User: Which surface of the target does this binder cover? The target is Meloidogyne protein NATD1, and the binder is a 64-residue miniprotein.

Target: MCNNKMLNFYTSKLSTGNNGYRILIEMASRIVEHNIKNLFFFIRLADKNQAILEYKKLPNQILELYHTEVPKEFGGKGIAKDLVKGAFRYCIDNNYKIYPTCSYVQKYSKDLATEEEKKIVVTDLK

Starting design: SIIERIQPLELEYSARLFSLNAAQGGYMNDEDEEDEENAKAYREFRRLRSIVLTLDELLDYYSQ

Reply: It covers a largely hydrophobic helix, the loop and strand that follow it, and part of a later helix. Every structure here, like every gain, loss or unchanged result, is a computational estimate rather than a measurement.

User: What does Y27→L do in the binder's loop?

Reply: It is predicted to be tolerated. Tyrosine lies against target R89 and Y90 and hydrogen-bonds to D93. Leucine keeps Y90 and meets V32, F41 and G86 instead, which may offset the lost bond. The starting design stays.

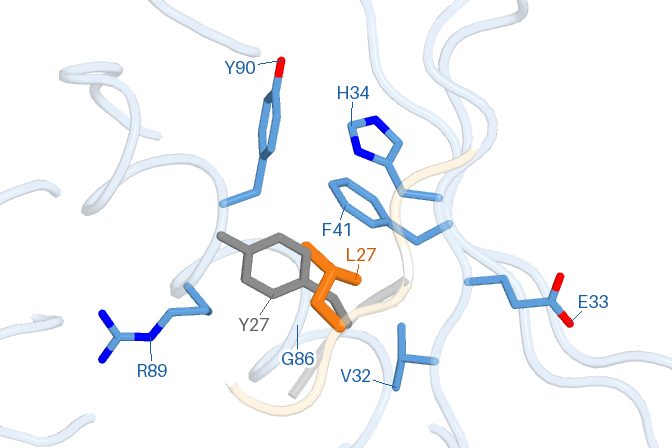
Y27→L near target V32, F41, R89 and Y90, with the old side chain gray, the new one orange and target residues blue. Dashes in these pictures mark polar contacts in a single prediction; a bond that most other predictions lack is treated as absent in the text.

User: And L17→I/F45→S, one swap in each helix?

Reply: Computed binding goes down, and no reliable pose emerges. Both original residues touch target I31, and F45 also meets E33. Serine probably leaves that patch uncovered, though either swap could be responsible.

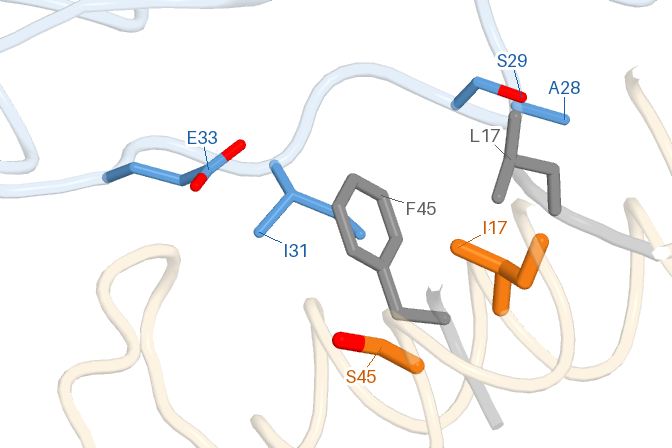
L17→I/F45→S with target A28, I31 and E33.

User: What about Y42→K in helix 2?

Reply: It is expected to reduce affinity. The tyrosine only grazes target E33, and the mutant cannot be placed with confidence, so the contacts explain little.

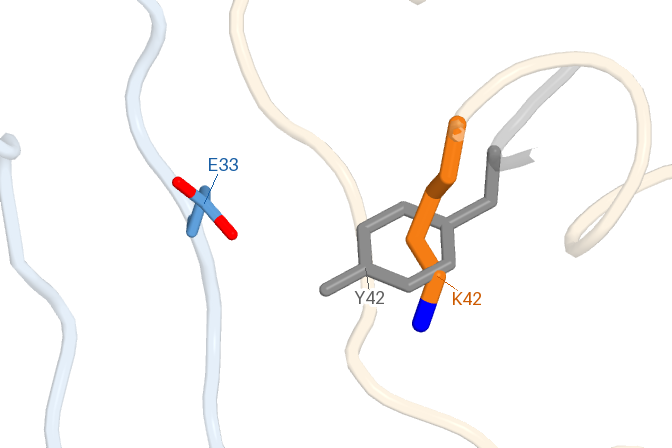
Y42→K beside target E33.

User: How does G26→N/Y42→T fare?

Reply: The predicted effect is negative, with an uncertain pose. Binder G26, in the loop, originally just brushes target V32, as Y42 does E33. Losing glycine's flexibility or the aromatic ring could be the cause.

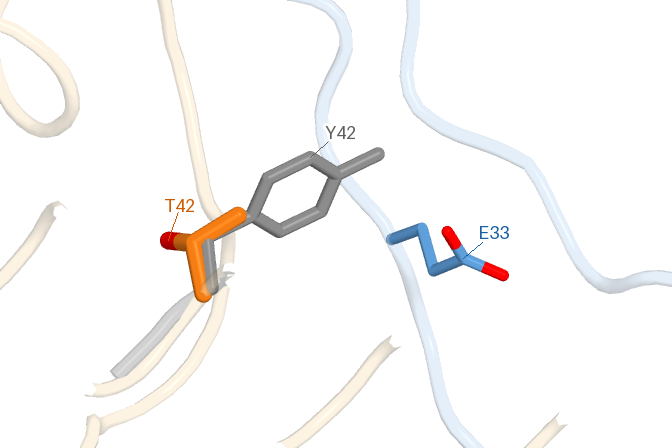
Y42→T near target E33, with the mutant laid onto the earlier design's pose.

User: Next, A15→H/L17→W in helix 1?

Reply: This mutant is expected to be a weaker binder. Alanine rests on target Y10 and leucine on I31. Larger rings may crowd these spots, but there is no dependable pose to confirm it.

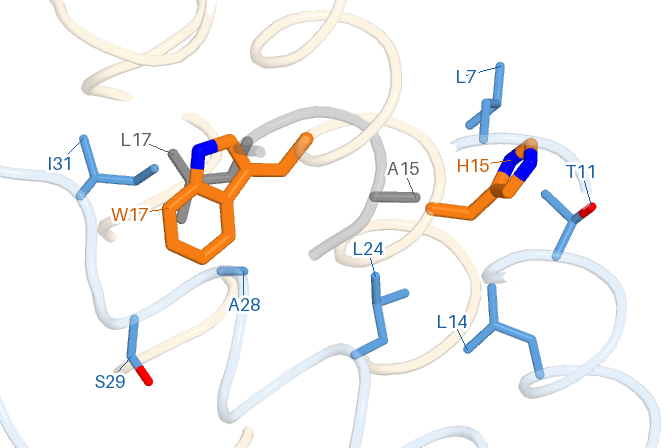
A15→H/L17→W with target T11, L14, A28 and I31.

User: What happens with M28→R in the loop?

Reply: It is predicted to be damaging. The methionine's backbone hydrogen-bonds to target V32 and H34, and the residue leans on E33. Arginine could make the same backbone bonds, yet no convincing complex forms, and the reason is unclear.

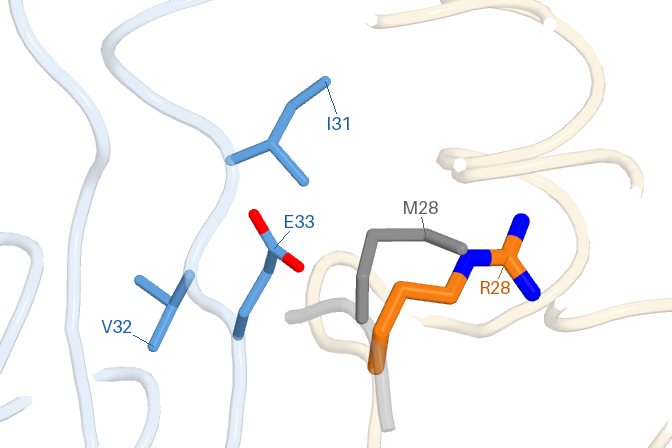
M28→R alongside target I31, V32 and E33.

User: And Y27→V/R49→E?

Reply: Computed binding drops, leaving the pose unsettled. The swaps remove the ring lying on target R89 and Y90, and the helix 2 arginine that forms a salt bridge with target E33. Glutamate might repel E33, although its effect is not isolated.

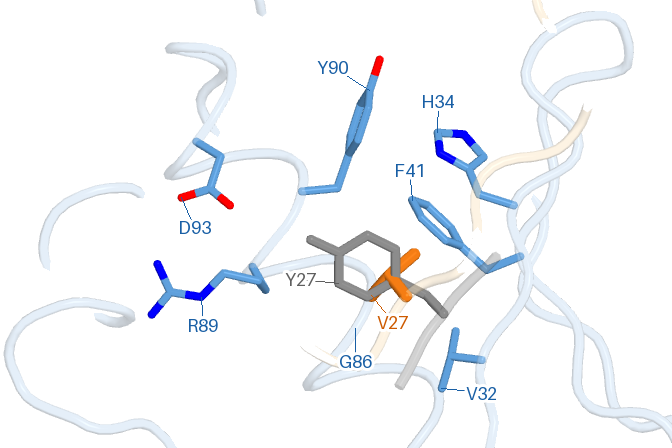
Y27→V among target V32, R89, Y90 and D93.

User: What does N21→V do in helix 1?

Reply: It is expected to enhance affinity, making this the best design so far. Both residues touch target I31, but nonpolar valine plausibly suits isoleucine better than an amide does. The binder shifts, bringing its F18 onto target A28 and its D56 onto I25, while its E10 loses a hydrogen bond to Y21.

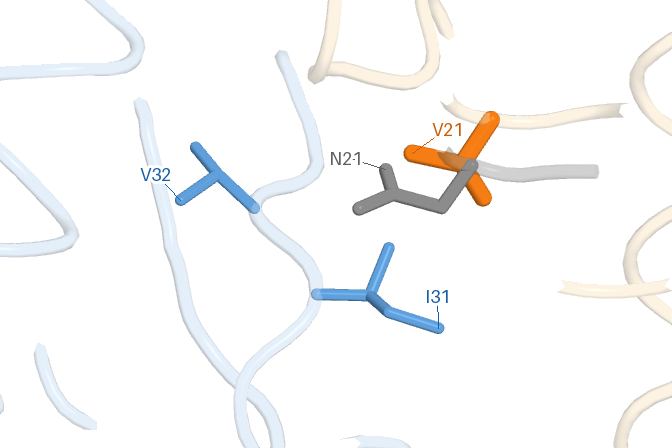
N21→V next to target I31 and V32.

User: How about G25→Y in the loop?

Reply: The predicted effect is negative. Glycine skims target R89 and D93, whereas tyrosine presses against C2 and R89. The added contact does not explain the loss, but the loop may need glycine's backbone freedom.

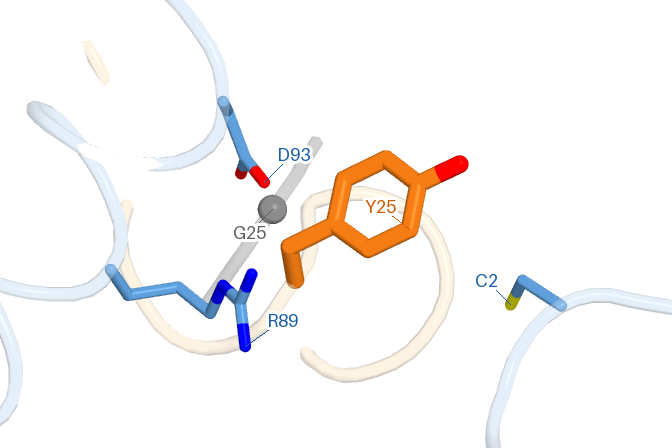
G25→Y with target C2, R89 and D93.

User: And Y27→W/D56→Y?

Reply: The pair is expected to reduce affinity. Tryptophan gains target H34 but loses the hydrogen bond to D93, while the new helix 2 tyrosine reaches beyond I25 to Y10 and L24. Binder L17 and V21 both leave target I31, which may outweigh those gains.

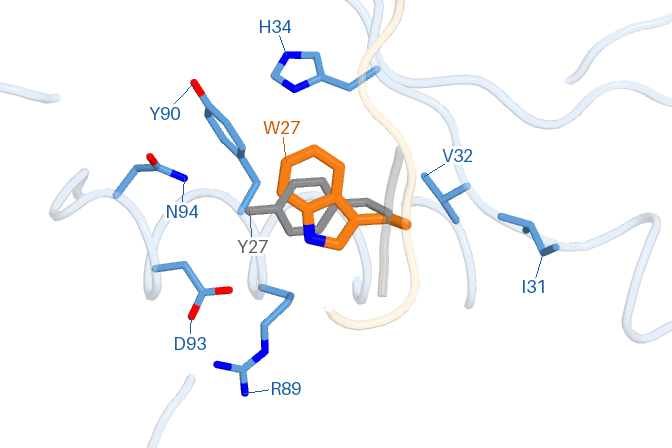
Y27→W among target V32, H34, R89, Y90 and D93.

User: What does Y42→K do now that binder V21 is present?

Reply: Computed binding falls sharply. In the best design so far, Y42 hydrogen-bonds to target E33. Lysine yields no trustworthy pose, suggesting that a complementary charge cannot replace the ring and its hydroxyl.

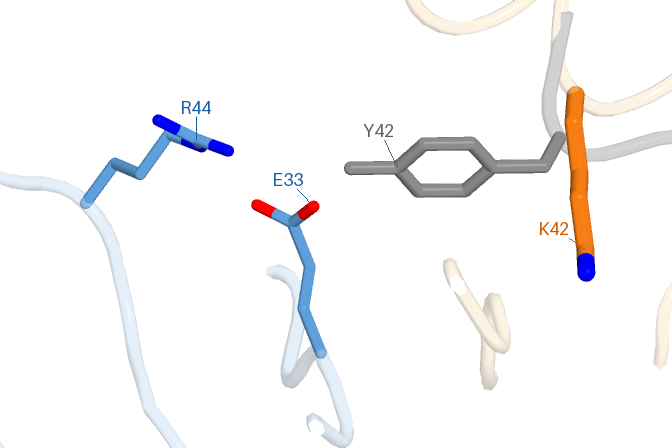
Y42→K near target E33 and R44.

User: What about S19→Y/D56→L?

Reply: This is expected to be a stronger binder, and both swaps carry forward. In helix 1, serine has no stable partner, while tyrosine reaches target M1. Leucine keeps aspartate's contact with target I25 and adds L24, plausibly a better match for that nonpolar surface. The pose also moves, and neither swap can take sole credit.

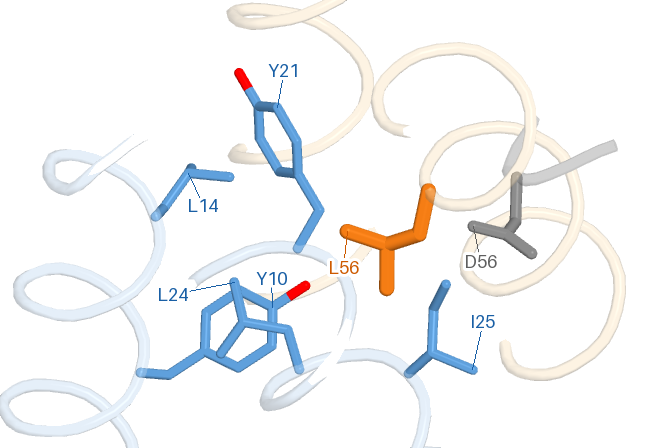
D56→L facing target Y21, L24 and I25.

User: And D30→S in the loop?

Reply: It is predicted to be severely damaging. Serine keeps the backbone pairing with target H34 and even adds a hydrogen bond there. Farther off, binder L11 loses target T11 and binder S14 loses its bond to Y10, but these changes hardly account for so large a drop.

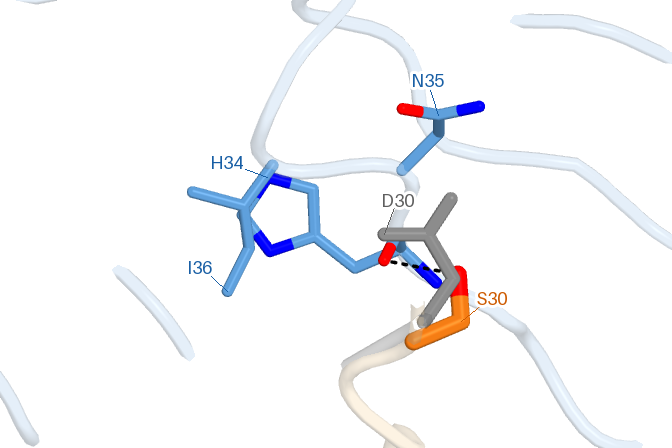
D30→S beside target H34, N35 and I36.

User: How does L11→Y in helix 1 turn out?

Reply: The mutant is expected to be a much weaker binder, with no well-defined pose. Leucine nestles against target T11 and L14, where a long, rigid tyrosine probably does not fit.

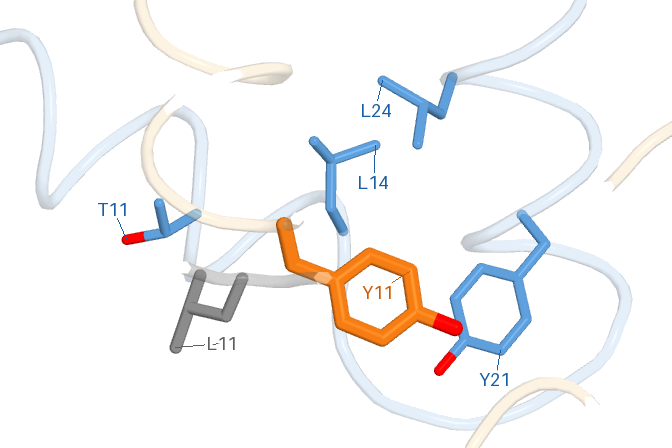
L11→Y with target T11, L14, Y21 and L24.

User: What does L56→G do?

Reply: Computed binding goes up, so glycine is kept. It gives up leucine's packing on target L24 and I25, only brushing Y21 and I25. Meanwhile binder E10, S14 and L17 gain target I25, L24 and A28, respectively, though some hydrogen bonds disappear. Removing bulk from helix 2 may let helix 1 settle closer.

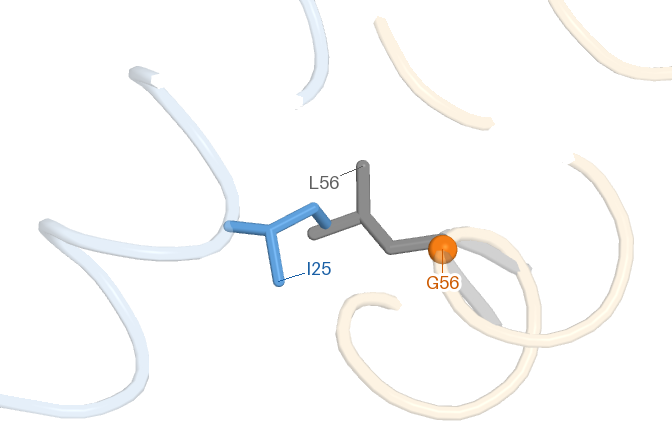
L56→G near target I25, with the old binder laid onto the new pose.

User: And E10→R in helix 1?

Reply: The predicted effect is strongly negative. Glutamate lies against target Y21 and I25, while arginine retains only I25. The pose changes, taking binder F18 off target A28 and binder Y42 out of its packing with E33. The long cationic side chain may unseat the helix.

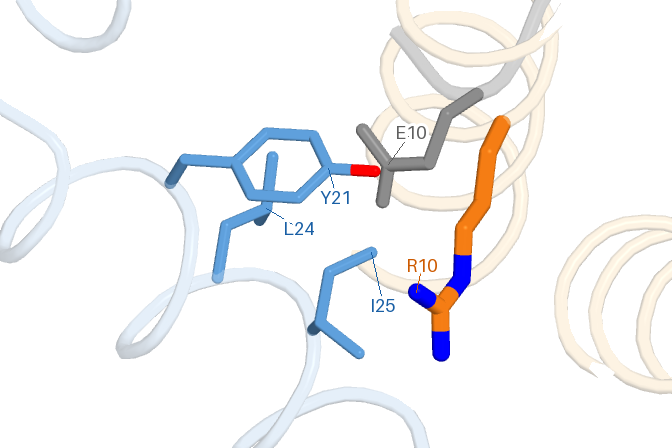
E10→R facing target Y21, L24 and I25.

User: What about E10→I/D30→V?

Reply: The pair is predicted to be advantageous and gives the best design so far. Isoleucine holds target Y21 and I25 and adds L24. Valine preserves the backbone bond to target H34 and now packs against H34, N35 and F42. Each trades a charge for nonpolar contact, a likely benefit, but their shares cannot be separated.

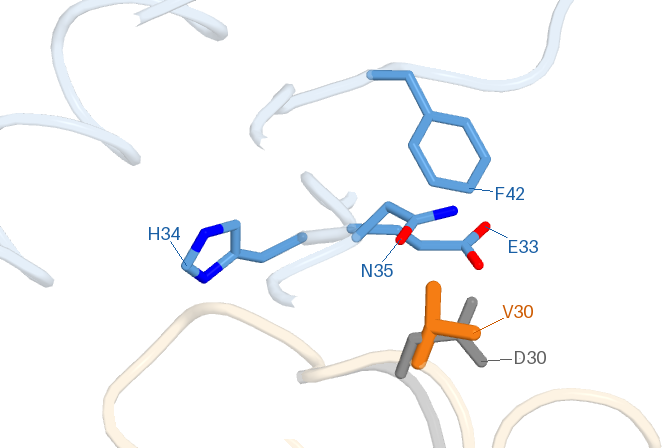
D30→V with target H34, N35 and F42.

User: How does M28→Y fare?

Reply: Computed binding is about unchanged, so methionine stays. The backbone bonds to target V32 and H34 persist, although binder V30 loses N35 and F42. This position seems to act mainly through its backbone, though the arginine mutant suggests limits on the side chain.

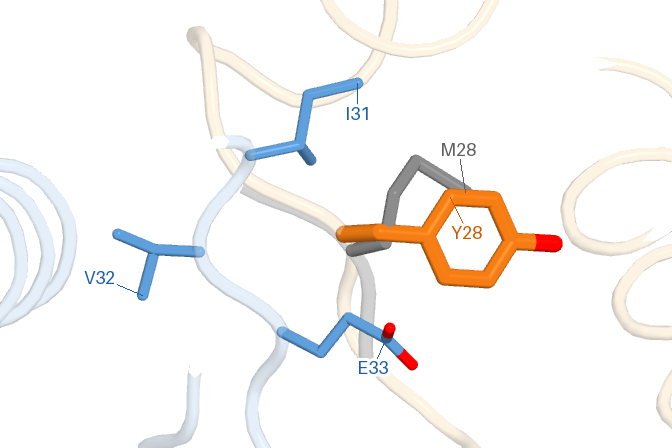
M28→Y alongside target I31, V32 and E33.

User: Which design comes out best overall?

Reply: The one carrying E10→I/S19→Y/N21→V/D30→V/D56→G. It is expected to be a far stronger binder than the start, and its interface is modelled with confidence.

Final design: SIIERIQPLILEYSARLFYLVAAQGGYMNVEDEEDEENAKAYREFRRLRSIVLTLGELLDYYSQ

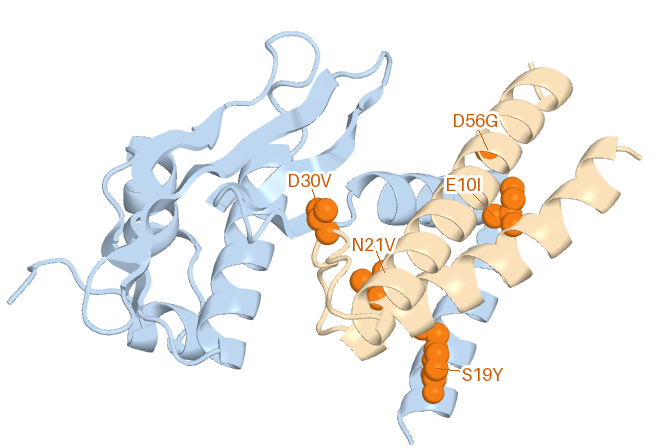
The whole final complex, with the target pale blue, the binder pale orange and side chains that differ from the start as orange spheres.

User: So what does this target want from a binder?

Reply: The predictions favor moderately sized nonpolar side chains along helix 1: binder I10 against target Y21, L24 and I25, L11 against L14, and L17 and V21 around I31. The rings of binder F18 and F45 also cover I31.

In the loop, they favor backbone pairing from binder positions 28 and 30 to target V32 and H34, with methionine or tyrosine at 28 and valine at 30, the latter seen only together with I10. Position 27 accepts tyrosine or leucine against target Y90. In helix 2, they favor tyrosine at 42, bonding to target E33 and R44, and glycine over leucine at 56.

They disfavor positive charge at binder positions 10, 28 and 42, tyrosine at 11 or 25, and serine at 30. Extra local contact does not reliably raise computed binding, so judge each swap by how the whole interface sits afterward.